User: A tyrosine is the only aromatic residue in the mostly helical site on this target, a DUF6877 domain-containing protein from Carnobacteriaceae. The binder is an antibody Fv, numbered sequentially along each chain.

Target: MSYEKEIVKALENVPNDIALPVLMDINMRITGWIAGGGNPNDDYIKQQVRYAKNIGQKYGQQKKPLTAGKQSQ

Starting design: VH: EVQLQESGPSLVKPSQTLSLTCSVTGDSITSGYWNWIRKFPGNKLEYMGYILLRTFTYYNPSLESRISITRDTSKNQYYLQLNSVTTEDTATYFCARMTFSSELLYWGQGTTLTVSS VL: QAVVTQESALTTSPGETVTLTCRSSTGAVADGYSANWVQEKPDHLFTGLIGGISNRIPGVPARFSGSLIGDKAALTITGAQTEDEAIYFCALIHATGTVFGGGTKLTVL

How do they meet?

Expert: All the structures and binding effects here are computed, and none is measured. Heavy-chain D27 and R97 form salt bridges with target K5 and E4, while heavy-chain Y33, R54 and S102 supply hydrogen bonds. Heavy-chain L53, F56 and F100 cover a largely hydrophobic stretch, and heavy-chain S101 and light-chain I53 lie against target I34 and A35. Each design is compared with the parent, the best one so far.

User: What does heavy-chain S102V do?

Expert: Computed binding goes down. The serine, in CDR-H3, hydrogen-bonds to target T31, and with valine the complex cannot be placed reliably. Valine is branched and has no hydroxyl, so the lost bond or the extra bulk may be responsible. Serine stays.

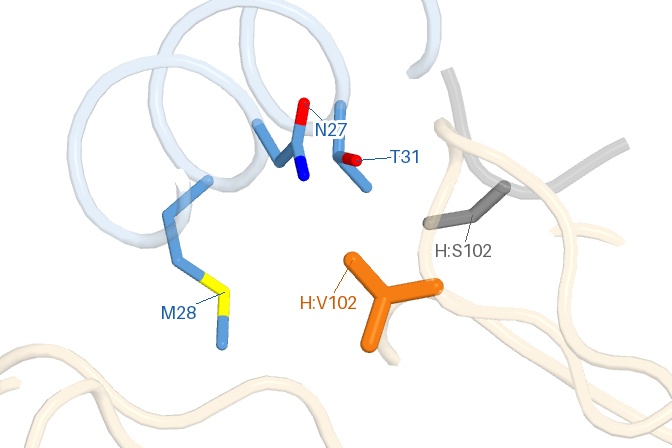
Heavy-chain S102V near target N27, M28 and T31, with the old side chain gray, the new one orange and the target's residues blue. Only one of the repeated predictions is pictured each time, with dashes for its possible hydrogen bonds; the text counts only contacts that most of the models share.

User: And heavy-chain T30L/R54Y?

Expert: The predicted effect is about neutral. In CDR-H1, T30 only grazes target V8, and leucine finds no consistent partner. In CDR-H2, R54 hydrogen-bonds to target N16 and the backbone of E12 and V14. The tyrosine instead rests on target T31 and makes backbone hydrogen bonds with N27 and T31. The antibody sits in a different pose, so this says little about either swap in the original one. Neither is kept.

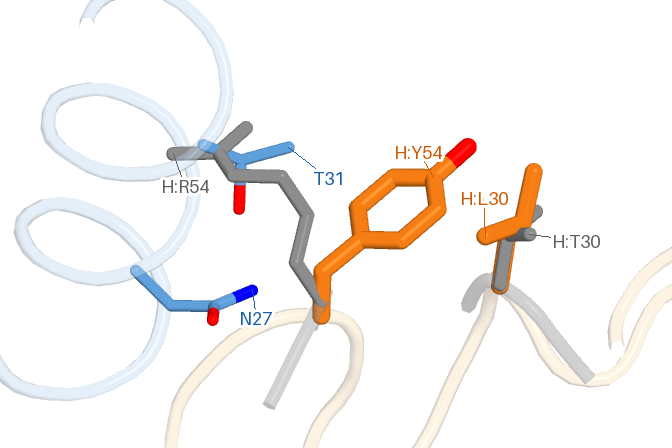
Heavy-chain T30L/R54Y with target N27 and T31, the old binder laid onto the new pose.

User: What about heavy-chain Y33E?

Expert: Computed binding goes down sharply. This CDR-H1 tyrosine hydrogen-bonds to target N27, and the glutamate design has no dependable pose. Glutamate can accept hydrogen bonds, but it is shorter, charged and lacks the ring, so it probably cannot fill the same place. The parent stands.

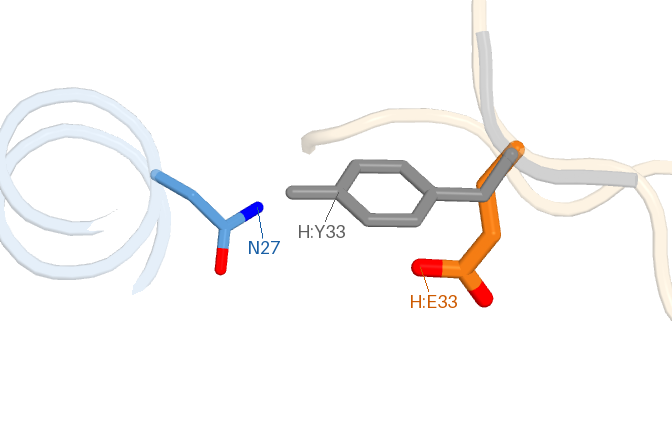
Heavy-chain Y33E beside target N27, the variant laid onto the parent's pose.

User: And light-chain Y33F?

Expert: Computed binding is essentially unchanged. Tyrosine and phenylalanine alike only brush target A35 from CDR-L1, so the hydroxyl seems to matter little at this edge of the interface. The swap is not adopted.

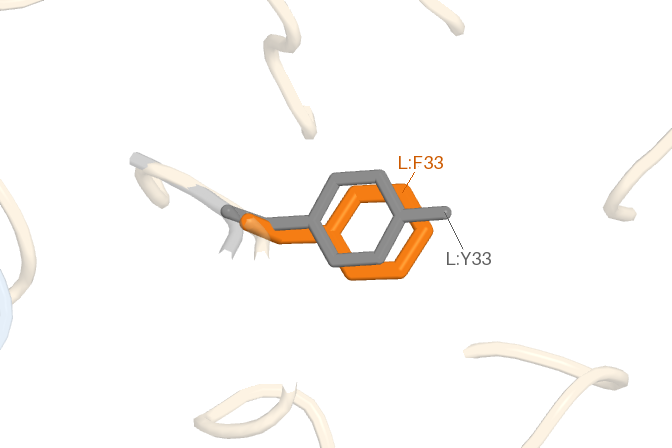
Light-chain Y33F, with no target residue close enough to be drawn.

User: How does heavy-chain S101R fare?

Expert: Its predicted effect is negative. Serine sits against target I34 from CDR-H3, while arginine leaves the pose uncertain. A long, charged side chain is plausibly a poor match for a close, nonpolar neighbour. The swap is dropped.

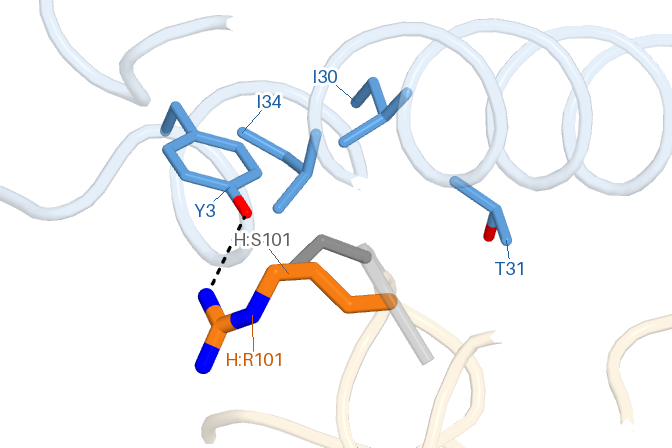
Heavy-chain S101R near target Y3, I30, T31 and I34.

User: What happens with heavy-chain S102E?

Expert: The predicted effect is strongly negative. The parent's serine hydrogen-bonds to target T31, and glutamate yields no trustworthy pose. Since both a nonpolar and a charged replacement lose ground, the position seems to want a small, neutral hydrogen-bonding group. Serine remains.

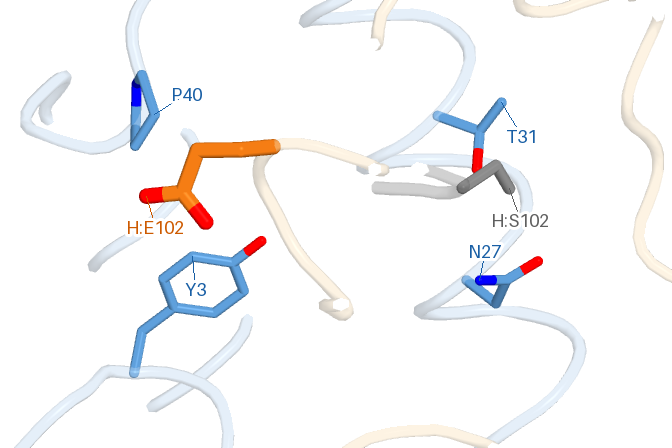
Heavy-chain S102E near target Y3, N27, T31 and P40, the variant laid onto the parent's pose.

User: And heavy-chain S101P with light-chain I53T?

Expert: Together they send computed binding down. In the parent, the serine meets target I34 and the CDR-L2 isoleucine meets A35, but this design cannot be positioned with confidence. Proline removes a backbone NH and could distort CDR-H3, while threonine offers less nonpolar surface. This design cannot separate the two, and neither carries forward.

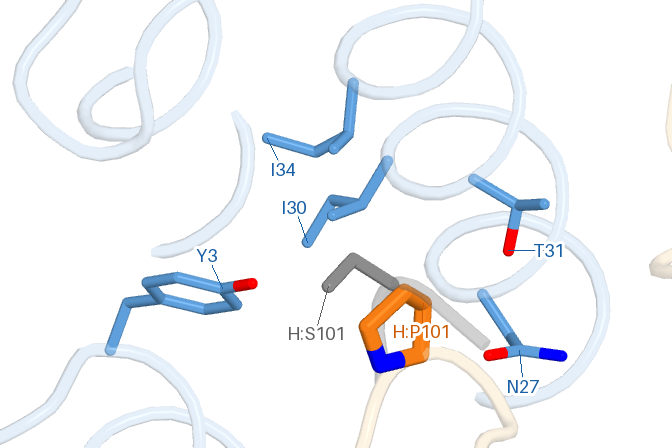
Heavy-chain S101P near target Y3, N27, I30, T31 and I34.

User: What does heavy-chain S101A do?

Expert: Computed binding goes up by a large margin. Alanine lies against target I34 just as serine does, so the contacts alone do not explain the gain. A likely reason is that a methyl group suits this hydrophobic surface better than a hydroxyl, which is costly to bury without a partner. This design becomes the parent.

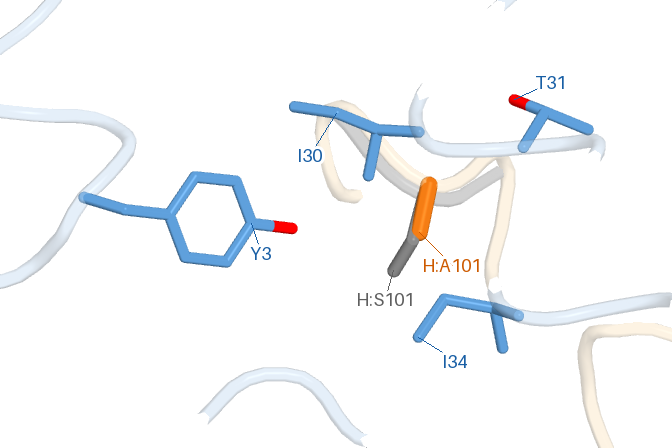
Heavy-chain S101A with target Y3, I30, T31 and I34.

User: From there, what about heavy-chain A101H?

Expert: Here the predicted effect is heavily negative. Alanine touches target I34, whereas histidine also reaches Y3, I30 and P40 and hydrogen-bonds to Y3 through both backbone and side chain. Heavy-chain F100 picks up Y3 too. The added contacts do not account for the loss, but a bulky polar ring may be wedged where a methyl fits comfortably. Alanine stays.

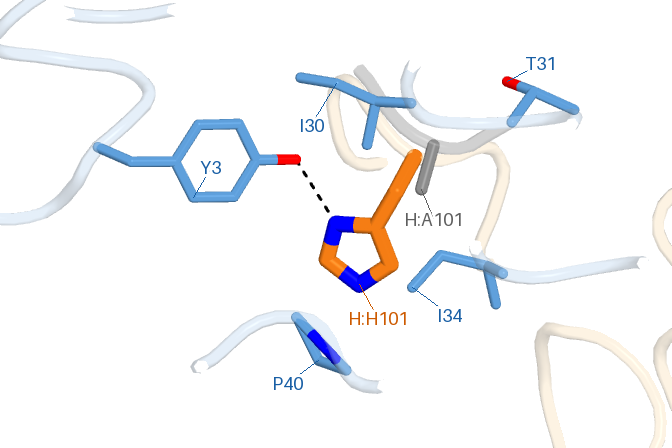
Heavy-chain A101H among target Y3, I30, T31, I34 and P40.

User: How about heavy-chain R54K/F100L?

Expert: Computed binding goes down with this pair. In this parent, R54 hydrogen-bonds to target N16 and the backbone of L11, E12 and V14, while lysine merely skims E12. In CDR-H3, leucine keeps the phenylalanine's backbone hydrogen bond to target E4 and its packing against E4, I7 and L23, loses V8, and adds a backbone bond to N27. Heavy-chain S31 also leaves target E4, and A101 leaves I34. The lost arginine bonds are a plausible cause, though neither swap is isolated here. Both are set aside.

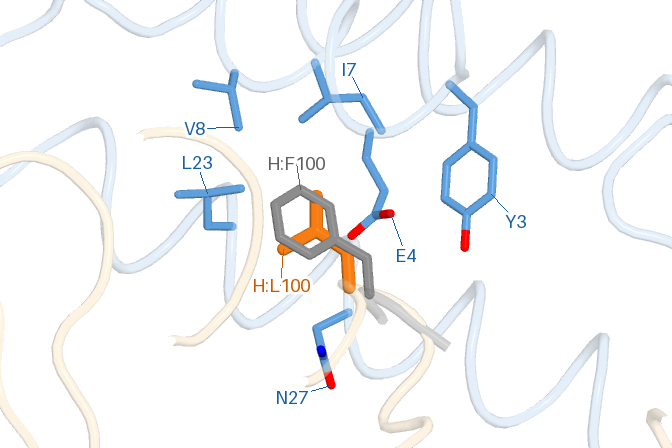
Heavy-chain F100L with target Y3, E4, I7, V8, L23 and N27.

User: And heavy-chain F56K?

Expert: That swap has a negative predicted effect. The CDR-H2 phenylalanine covers target N16 and L20, and lysine retains only L20. A flexible chain with a charged tip probably covers this patch less well than a flat ring. Phenylalanine is retained.

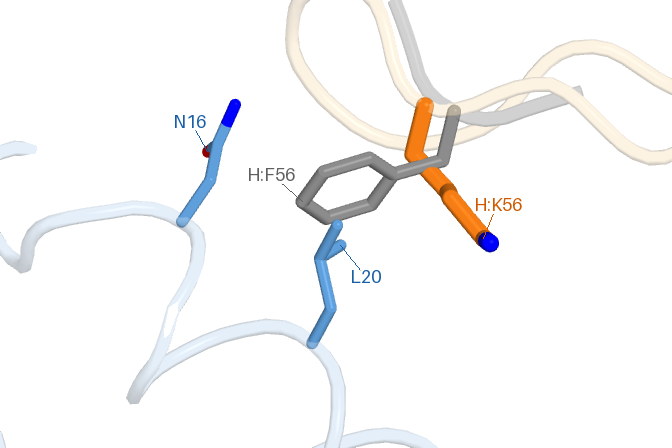
Heavy-chain F56K beside target N16 and L20.

User: What comes of heavy-chain F100L with light-chain I53T?

Expert: Computed binding goes up. Leucine preserves the backbone hydrogen bond to target E4 and the packing with E4, I7 and L23, but gives up V8. Threonine meets target A35 as isoleucine does, and heavy-chain S31 loses touch with target E4 and K5. Nothing gained in the contacts explains the result. The smaller side chains may settle more easily, but neither can take the credit alone. Both enter the new parent.

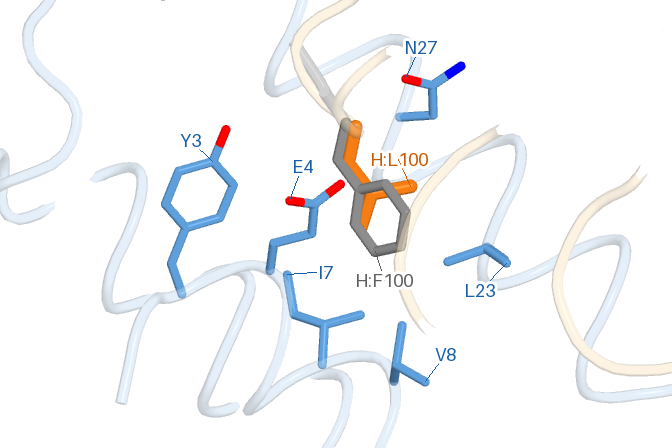
Heavy-chain F100L near target Y3, E4, I7, V8, L23 and N27.

User: What does heavy-chain R54K do by itself?

Expert: The predicted effect is negative. Arginine bonds to target N16 and the backbone of L11, E12 and V14, whereas lysine holds only the E12 backbone. The charge is the same, so the difference probably lies in arginine's broad guanidinium group, which can donate to several carbonyls at once. This also makes lysine the likelier source of the loss in R54K/F100L. Arginine stays.

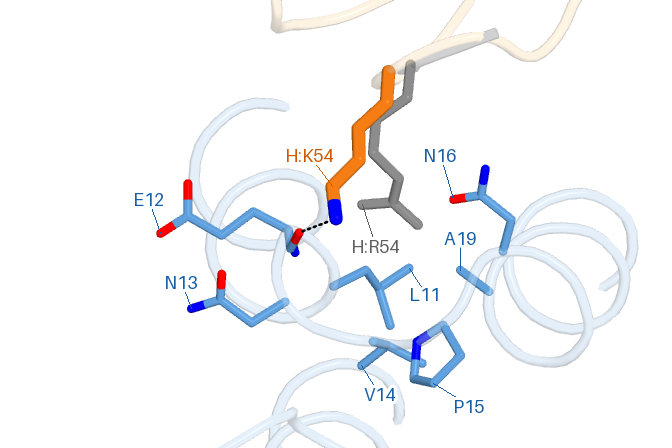
Heavy-chain R54K near target L11, E12, V14 and N16.

User: And heavy-chain L53F?

Expert: This swap has a positive predicted effect. From CDR-H2, leucine contacts target V8 and L23. Phenylalanine keeps both and extends to L11 and E12, although heavy-chain L52 loses its contact with L23. The larger ring appears to fill the hydrophobic surface between the helices more completely. This design is now the parent.

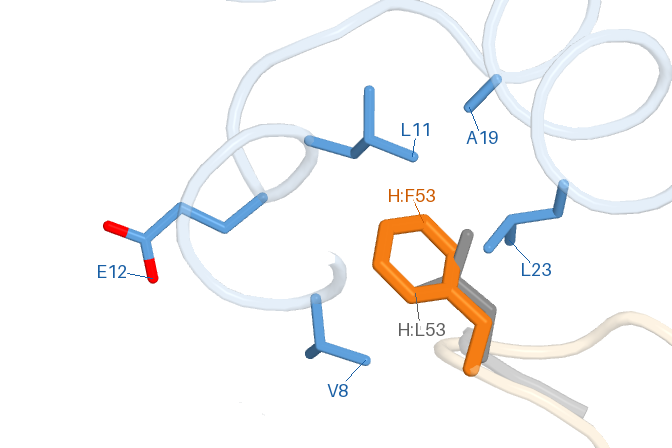
Heavy-chain L53F with target V8, L11, E12, A19 and L23.

User: What about heavy-chain T99I?

Expert: Computed binding goes down steeply. The CDR-H3 threonine rests against target E4, while isoleucine makes only glancing contact with Y3 and E4. Heavy-chain S31 gains target V8 and F53 gains A19, but F56 loses N16 and L23, and A101 loses I34. A larger nonpolar group beside the charged E4 may shift the loop and unsettle packing across the interface. Threonine is kept.

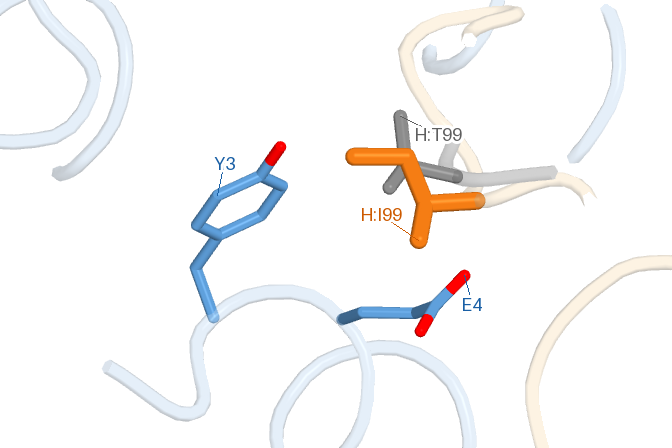
Heavy-chain T99I near target Y3 and E4.

User: Which design is best overall?

Expert: It is the one with heavy-chain L53F/F100L/S101A and light-chain I53T. Its computed binding is far above that of the start, and its interface is predicted with confidence.

Final design: VH: EVQLQESGPSLVKPSQTLSLTCSVTGDSITSGYWNWIRKFPGNKLEYMGYILFRTFTYYNPSLESRISITRDTSKNQYYLQLNSVTTEDTATYFCARMTLASELLYWGQGTTLTVSS VL: QAVVTQESALTTSPGETVTLTCRSSTGAVADGYSANWVQEKPDHLFTGLIGGTSNRIPGVPARFSGSLIGDKAALTITGAQTEDEAIYFCALIHATGTVFGGGTKLTVL

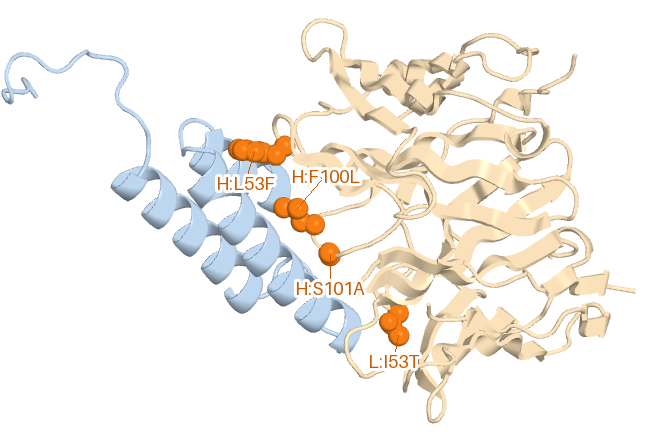
The whole final complex, with the target pale blue, the binder pale orange and the side chains that differ from the start as orange spheres.

User: So what does this target want from a binder?

Expert: The predictions favor aromatic rings at heavy-chain 53 and 56, covering the surface around target V8, L11, L20 and L23. They favor arginine at heavy-chain 54 for the backbone of target L11, E12 and V14, and tyrosine at heavy-chain 33 for N27.

In CDR-H3 they favor compact side chains: threonine at 99 against target E4, alanine at 101 against I34, and serine at 102 bonding to N27 and T31. Leucine at heavy-chain 100, against target E4 and I7, and threonine at light-chain 53, against A35, are supported only as a pair. The salt bridges from heavy-chain D27 and R97 to target K5 and E4 are present in both the starting and final designs, though no swap tests them.

On the heavy chain, the predictions argue against bulk or charge at 101 and 102, isoleucine at 99, glutamate at 33, and lysine at 54 or 56.